# Reading a minibinder interface, edit by edit

The surface covered by the binder consisted of several strands and their adjoining loops, with aromatic and aliphatic side chains lying among polar ones. It belonged to the C-type lysozyme inhibitor domain-containing protein of Metallibacterium scheffleri, and the binder was a helical miniprotein of 91 residues. All structures and outcomes here were computed rather than measured, and real binding may differ.

Target sequence: MRVDWADNRCAAQTGVGTAKFIWQVAQPVKGSTELYVRSPPGPQTLFAAGGQQGSAVTGAWVQAGQEFTLRTHDGRELAIVRMRYTPCQ

Starting binder sequence: MSKERAKRYAREILALVSELMRRELDGGRLDEREFRRHYRYFRRFIRRVRIDEEDARRYLAFLEEAYRSGDAFELLHHVQEYAFIVLAALQ

Predicted starting complex, target first:
């Protein structure tokens, strides 16, 4: 799963930003692929879905420490990304 | 409304949205009465949890447009976005 977190995710001013997630599963998928978001220690929430491939874009609420988990419909974890701020240039 | 109550409200909204999105994935669709009931519930959430007046106004408009077009996925997406905005702001 590839993640592109927008430039405003630089930590200096707001602490929030937008993110784009793109995924393509190498192995055949029998059902949906599902992208979940969690703000630890909170529960996971279904955010987006796809199939063999998918994408999702967030609003300006993504913060460092939030965790995005890609799963198959039957619950197999495919990828996990924990959001981290990039240094401001 | 207290900060903790607003956060709890937003988390309840997210749990419901997650459940409804799963129903959409499983081929289940909301009938018209359910769709209207959820729209009113989500609208009340945004009206009651106005962390920023401009955001509340925008997301109420997004919600109404999704409702008028009959787009269940967009309705769920917009209220989910607002719930996350609330949690980010009240952290």
């Amino acid at each position: 799963m590839r993640v592109d977190w927008a430039d405003n995710r630089c930590a200096a001013q707001t602490g929030v930003g937008t993110a784009k997630f793109i995924w393509q599963v190498a192995q055949p998928v029998k059902g949906s692929t599902e992208l979940y978001v969690r703000s630890p220690p909170g529960p996971q929430t279904l955010f987006a879905a796809g199939g063999q491939q998918g994408s999702a874009v967030t609003g300006a609420w993504v913060q460092a420490g939030q965790e995005f988990t890609l799963r198959t419909h039957d619950g197999r974890e495919l990828a996990i990304v924990r959001m981290r701020y990039t240094p401001c240039q | 409304m207290s900060k903790e109550r607003a956060k709890r409200y937003a988390r309840e909204i997210l749990a419901l949205v997650s459940e409804l999105m799963r129903r959409e994935l499983d081929g289940g669709r909301l009938d018209e009465r359910e769709f209207r009931r959820h729209y009113r519930y989500f609208r009340r959430f945004i009206r009651r949890v106005r962390i920023d007046e401009e955001d509340a106004r925008r997301y109420l408009a997004f919600l109404e447009e999704a409702y008028r077009s009959g787009d269940a996925f967009e309705l769920l997406h917009h209220v989910q976005e607002y719930a996350f905005i609330v949690l980010a702001a009240l952290q």

At the start, the binder's first helix lay against target Glu34, Thr45, Leu46 and Ala49, while its fourth helix reached target Val37, Phe47, Gly59 and Trp61. Each step was compared with the parent sequence, meaning the best design up to that point.

## Step 1: binder positions 25, 26, 80 and 84

The combination p.Leu25Arg + p.Asp26Trp + p.Gln80Glu + p.Phe84Leu ranked far worse and was discarded. The variant could not be placed reliably on the target, so only the old contacts offered clues. Binder Leu25 had rested against target Glu34 and Ala49, Asp26 had grazed target His73, and Phe84 had covered target Val37 and Trp61. Binder Gln80 had hydrogen-bonded to the backbone of target Leu46. New charges at packed positions and the loss of an aromatic ring were plausible costs, though they could not be separated.

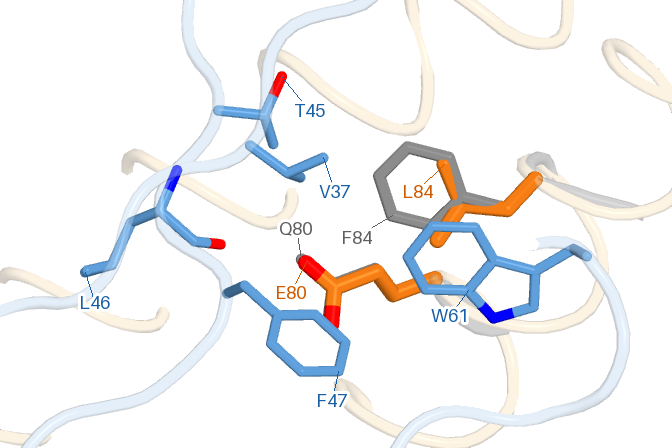
Binder edits p.Phe84Leu + p.Gln80Glu are laid onto the parent's pose near target Val37, Leu46, Phe47 and Trp61, with old side chains gray, new ones orange and target residues blue. Here and below, any dashes link polar atoms that lie close in one sampled model; the text follows the consensus of the predictions, so the two can differ.

## Step 2: binder positions 80, 84, 85 and 91

With p.Gln80Met + p.Phe84Thr + p.Ile85Val + p.Gln91Trp, the design was expected to be a much weaker binder, and it was dropped. No dependable complex emerged. Binder Phe84 and Ile85 had both leaned on target Trp61, and their smaller replacements may have left its ring poorly covered. The edits also removed the amides with which binder Gln80 and Gln91 had hydrogen-bonded to the target's Leu46 backbone and Gln63, respectively.

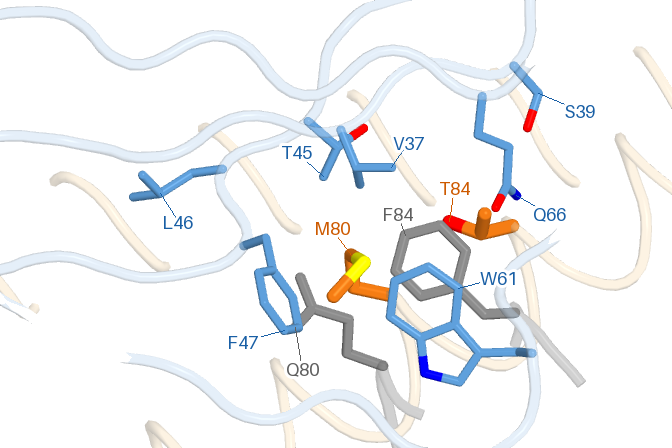
Binder edits p.Gln80Met + p.Phe84Thr are shown with target Val37, Thr45, Leu46, Phe47 and Trp61.

## Step 3: binder position 14

The single edit p.Leu14Val was predicted to be beneficial and entered the parent sequence. In the first helix, Leu14 had only brushed target Thr45, whereas valine settled against it. Valine is shorter and branches nearer the backbone, which may have allowed a closer fit to the small threonine. A larger side chain does not necessarily make the better contact.

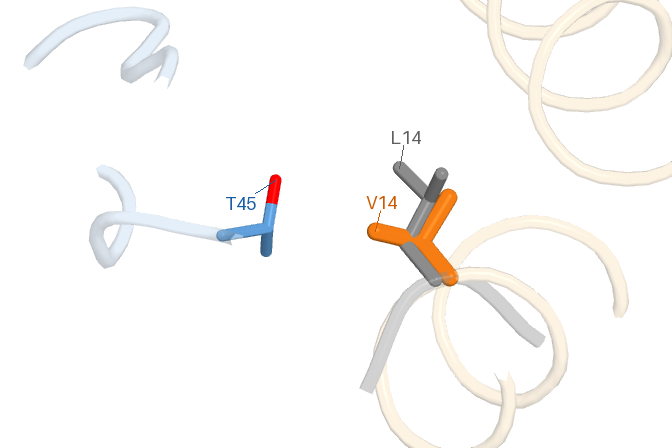
Binder edit p.Leu14Val is shown beside target Thr45.

## Step 4: binder positions 80 and 84

The pair p.Gln80Phe + p.Phe84Met ranked worse, leaving the parent sequence unchanged. Binder Phe80 reached target Val37, Phe47 and Trp61, but could not make glutamine's hydrogen bond to the backbone of target Leu46. Binder Met84 kept the contact with target Trp61 and lost the one with Val37. Moving the aromatic ring one helical turn thus preserved nonpolar coverage, yet apparently did not compensate for what was given up.

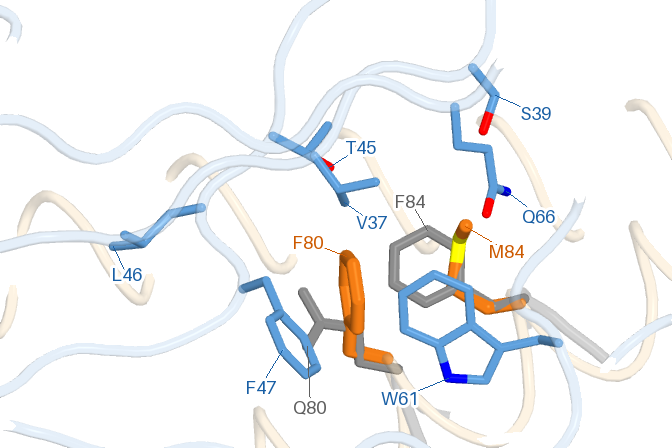
Binder edits p.Gln80Phe + p.Phe84Met are shown with target Val37, Leu46, Phe47 and Trp61.

## Step 5: binder positions 84 and 85

A strongly deleterious effect was predicted for p.Phe84Pro + p.Ile85Met, and neither edit was retained. The binder's placement became uncertain. Both original residues had touched target Trp61 from the fourth helix. Proline lacks a backbone amide hydrogen and tends to disrupt helices, so it may have distorted this segment as well as removing the ring. The contribution of binder Met85 remained unknown.

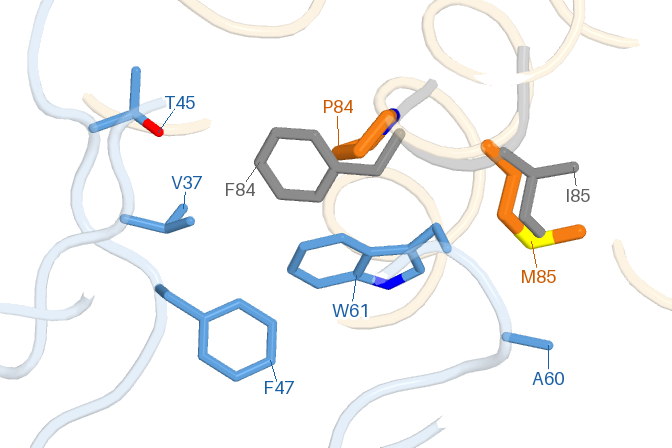
Binder edits p.Phe84Pro + p.Ile85Met are laid onto the parent's pose near target Val37, Ala60 and Trp61.

## Step 6: binder positions 25, 81, 85 and 91

The variant p.Leu25Gln + p.Glu81Gln + p.Ile85Leu + p.Gln91Asn ranked far below the parent sequence and was set aside. It had no trustworthy docked arrangement. Binder Leu25 had contacted target Glu34, Leu46 and Ala49, a partly nonpolar patch that may have suited glutamine poorly. The other edits looked conservative, but altered the binder's hydrogen-bonding partners for target Gly59, Trp61 and Gln63, and its packing against Trp61. Several modest changes may have added up.

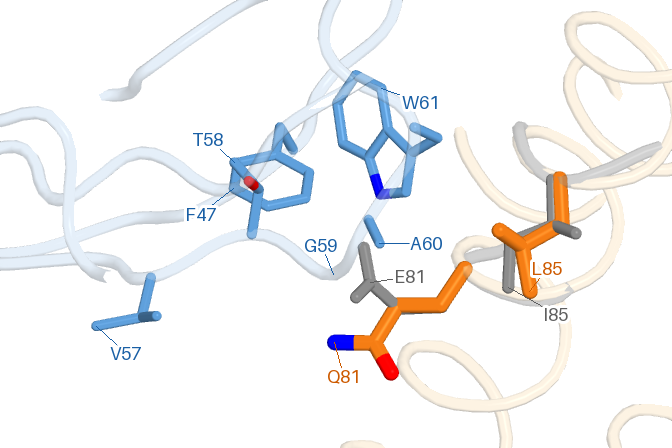
Binder edits p.Glu81Gln + p.Ile85Leu are laid onto the parent's pose near target Thr58, Gly59, Ala60 and Trp61.

## Step 7: binder position 21

On its own, p.Met21Ala was expected to give a much weaker binder, so methionine stayed. Met21 had extended from the first helix to target Leu46, and with alanine no convincing complex was found. Because this edit came alone, the loss could be assigned to position 21. The likely reason was that a methyl group could not fill the space occupied by the long, flexible methionine.

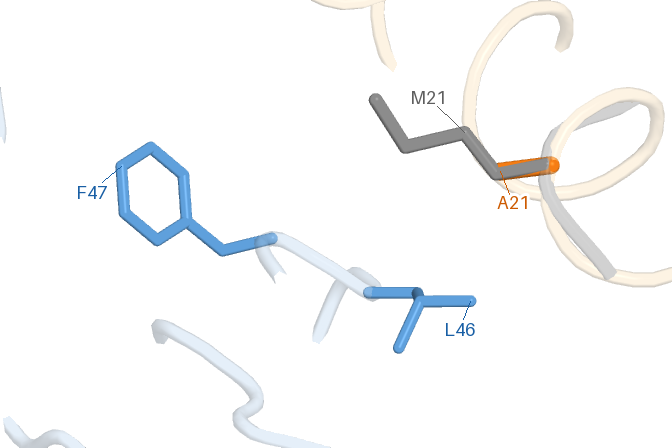
Binder edit p.Met21Ala is laid onto the parent's pose beside target Leu46 and Phe47.

## Step 8: binder positions 21 and 22

Together, p.Met21Phe + p.Arg22Gln ranked far worse and were rejected. The docking was unresolved. A rigid ring may have fitted poorly where binder Met21 had met target Leu46. Binder Arg22 had formed a salt bridge with target Glu34 and a hydrogen bond with target Tyr36, and the shorter, neutral glutamine could not supply that charge pairing. Either edit could have been responsible.

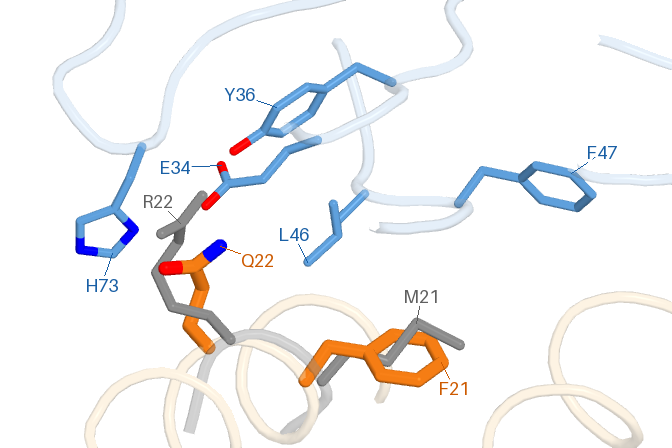
Binder edits p.Arg22Gln + p.Met21Phe are laid onto the parent's pose near target Glu34, Tyr36, Leu46 and Phe47.

## Step 9: binder positions 25 and 26

The edits p.Leu25Ile + p.Asp26Trp were predicted to be deleterious and were not kept. Binder Ile25 still met target Leu46 and Ala49 but no longer reached Glu34. Binder Trp26 lay against target His73 and hydrogen-bonded to it, where aspartate had made only glancing contact, and binder Arg22 gained contact with target Leu46. These mostly richer contacts did not explain the poorer outcome.

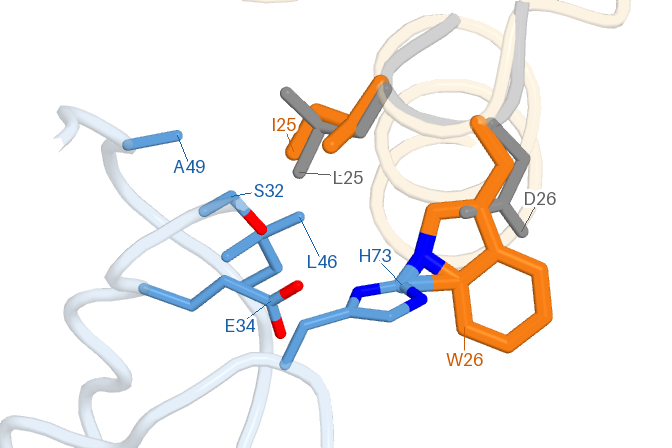
Binder edits p.Leu25Ile + p.Asp26Trp are shown with target Glu34, Leu46, Ala49 and His73.

## Step 10: binder positions 24, 25, 77 and 81

The set p.Glu24Leu + p.Leu25Val + p.His77Gln + p.Glu81Asn ranked better and became the parent sequence. Binder Asn81 preserved glutamate's hydrogen bonds to target Trp61 and the Gly59 backbone, while its packing moved from Trp61 to Thr58 and Gly59. A short, neutral amide may have suited this loop.

Elsewhere the interface thinned. Binder Val25 retained only target Leu46, and Gln77 merely skimmed target Phe47 and Ala48, where histidine had rested against Phe47. Binder position 24 had no persistent target contact before or after. Binder Val14 and Ser18 lost their packing against target Thr45, and Ser18 lost its hydrogen bond to the target's Leu46 backbone. The contacts therefore did not fully account for the gain, and no single edit could be credited.

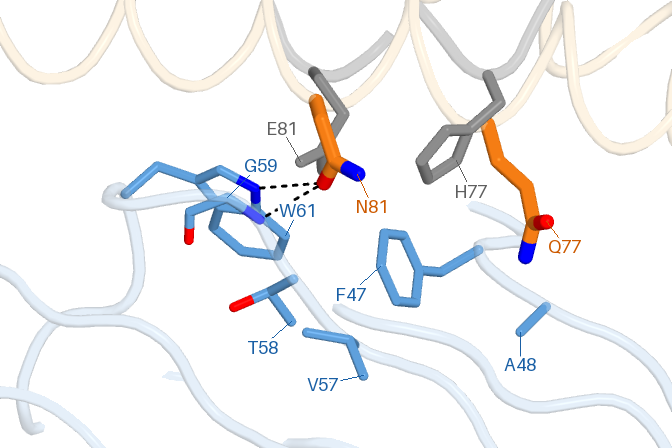
Binder edits p.Glu81Asn + p.His77Gln are shown with target Phe47, Ala48, Thr58, Gly59 and Trp61.

## Step 11: binder positions 21 and 91

A much weaker binder was expected from p.Met21Ser + p.Gln91His, and the parent sequence stood. Binder Met21 had by now spanned target Leu46 and Phe47, but serine reached only Leu46. In the binder's terminal loop, His91 made no lasting contact in place of glutamine's hydrogen bond to target Gln63. The result agreed with step 7 on the cost of shrinking residue 21, although both edits may have contributed.

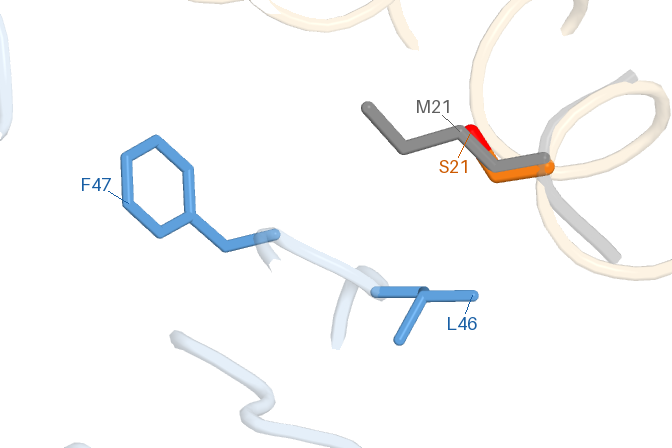
Binder edit p.Met21Ser is shown beside target Leu46 and Phe47.

## Step 12: binder positions 81 and 91

The design carrying p.Asn81Asp + p.Gln91Ala ranked worse and went no further. Binder Asp81 kept the hydrogen bonds to target Gly59 and Trp61 but lost the packing against Thr58 and Gly59. Binder Ala91 could not hydrogen-bond to target Gln63. Holding a charge so close to the loop may have been costly, but that effect could not be distinguished from the loss at position 91.

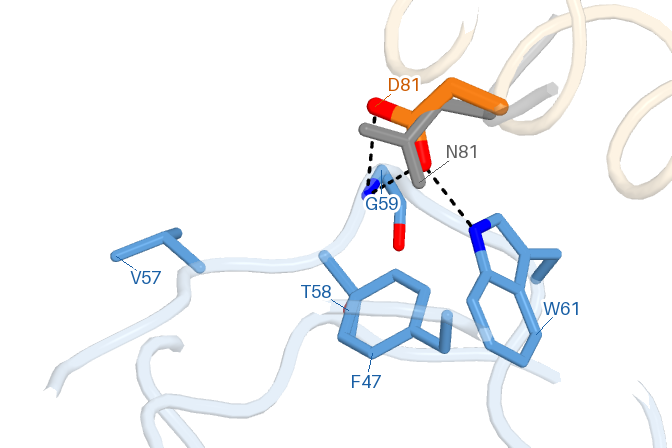
Binder edit p.Asn81Asp is shown with target Thr58, Gly59 and Trp61.

## Step 13: binder positions 25 and 81

The pairing p.Val25Gly + p.Asn81Asp was predicted to be strongly deleterious and was abandoned. No binding mode could be assigned with confidence. Glycine removed the side chain that had touched target Leu46 and may have loosened the first helix, while aspartate replaced the amide beside target Thr58, Gly59 and Trp61. Since binder Asp81 had allowed a docked complex in step 12, suspicion fell on Gly25 or the combination.

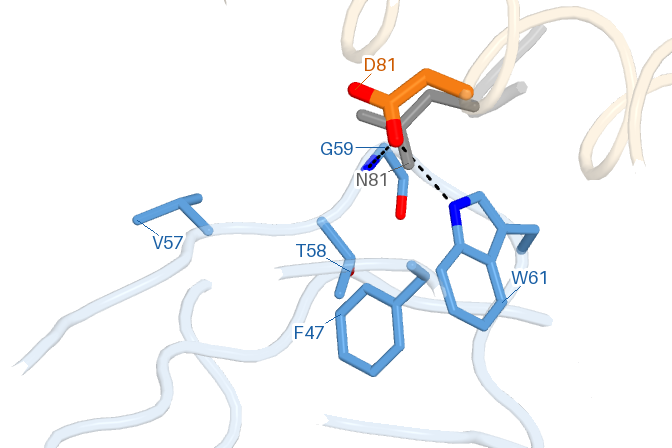
Binder edit p.Asn81Asp is shown near target Phe47, Thr58, Gly59 and Trp61.

## Step 14: binder positions 21, 28, 35 and 85

Introducing p.Met21Leu + p.Gly28Glu + p.Phe35Leu + p.Ile85Leu made the design rank far worse, and none was carried forward. Binder Leu21 held target Leu46 but lost Phe47, suggesting that methionine's reach mattered as well as its nonpolar character. There were gains too: binder Leu85 added target Ala60 to Trp61, Val14 returned to target Thr45, and Ser18 recovered its bond to the target's Leu46 backbone. Binder positions 28, in a loop, and 35, in the second helix, stayed off the interface, so any effect there was presumably on the binder's own fold.

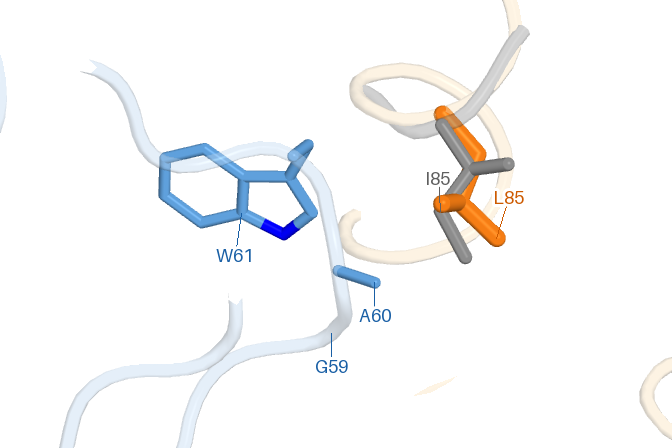
Binder edit p.Ile85Leu is shown with target Gly59, Ala60 and Trp61.

## Step 15: binder positions 18 and 80

With p.Ser18His + p.Gln80Met, the design was expected to be a stronger binder, and both edits joined the parent sequence. Binder Ser18 had scarcely reached target Thr45, whereas histidine nestled against Thr45 and Leu46 and hydrogen-bonded to the Leu46 backbone. Binder Met80 gave up glutamine's bond to that backbone, kept target Phe47 and added Thr45. The edits may have been complementary, with histidine taking over the polar role.

Binder Arg22 and Asp26 also gained packing against target Leu46 and His73, respectively, and Gln77 formed a hydrogen bond to the target's Phe47 backbone. Met80 had appeared in step 2 as well, a reminder that a poorly ranked combination does not condemn every edit in it.

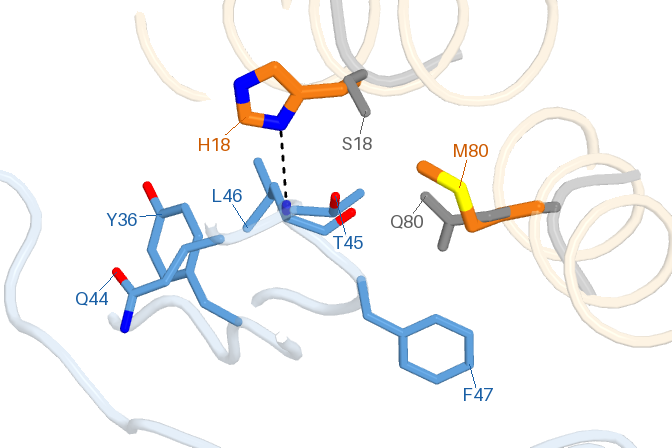
Binder edits p.Gln80Met + p.Ser18His are shown with target Thr45, Leu46 and Phe47.

## Step 16: binder positions 73 and 84

For p.Phe73Trp + p.Phe84Arg the prediction was strongly deleterious, so both phenylalanines remained. The variant lacked a credible position on the target. Binder Phe73 had lain over target Ala48 and Ala49, where tryptophan may have been too bulky. Binder Phe84 had covered target Val37, Thr45 and Trp61, a largely nonpolar surface probably ill suited to a charged arginine.

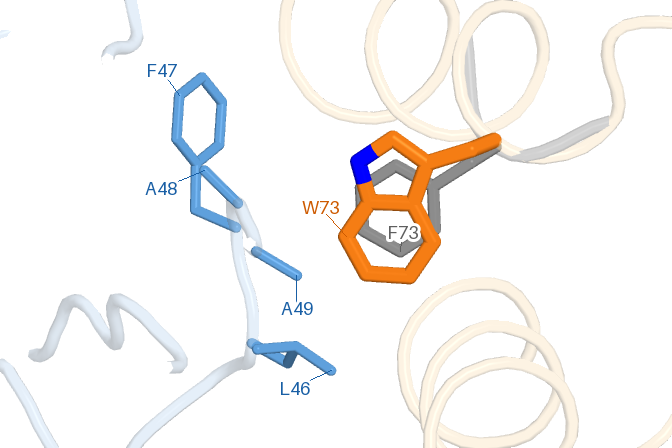
Binder edit p.Phe73Trp is laid onto the parent's pose near target Phe47, Ala48 and Ala49.

## The final design and what the target favored

The best design came from step 15. It carried p.Leu14Val + p.Ser18His + p.Glu24Leu + p.Leu25Val + p.His77Gln + p.Gln80Met + p.Glu81Asn, ranked far better than the start, and had a confidently predicted interface.

Final binder sequence: MSKERAKRYAREIVALVHELMRRLVDGGRLDEREFRRHYRYFRRFIRRVRIDEEDARRYLAFLEEAYRSGDAFELLQHVMNYAFIVLAALQ

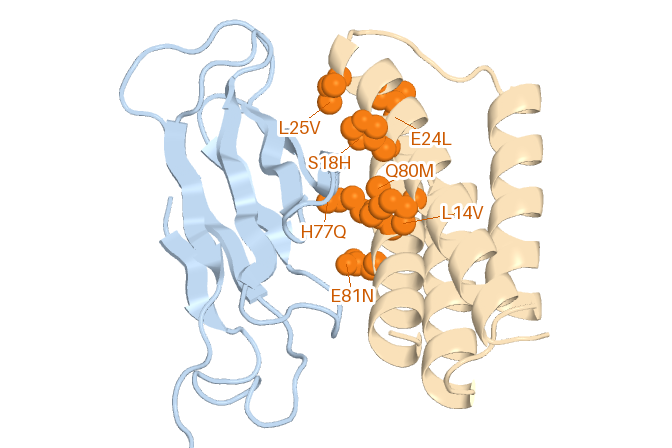
The whole final complex is shown with the target pale blue, the binder pale orange and the side chains that differ from the start as orange spheres.

The predictions favored nonpolar coverage of target Leu46, Phe47 and Trp61. Binder position 21 called for a long, flexible methionine, the clearest requirement because its replacement by alanine was tested alone. It was supported by a compact valine at 25 and methionine at 80, while binder Phe73 covered target Ala48 and Ala49. Binder Phe84, Ile85 and Ala88 gathered around target Trp61. Every variant that changed 84 or 85 ranked lower, though always with other edits present.

Around this core, the favored design offered well-placed polar partners. Binder His18, Gln77 and Asn81 hydrogen-bonded to the target backbone at Leu46, Phe47 and Gly59, respectively, with Asn81 also bonding to Trp61. Binder Arg22 paired with target Glu34 and Tyr36, Asp26 with target His73, and Gln91 with target Gln63.

The predictions argued most directly against shrinking binder residue 21. More tentatively, they disfavored other shapes there, glycine or polar residues at 25, aspartate at 81, replacing the ring at 84, and giving up Arg22 or Gln91. Extra contacts alone were no assurance of a better predicted binder.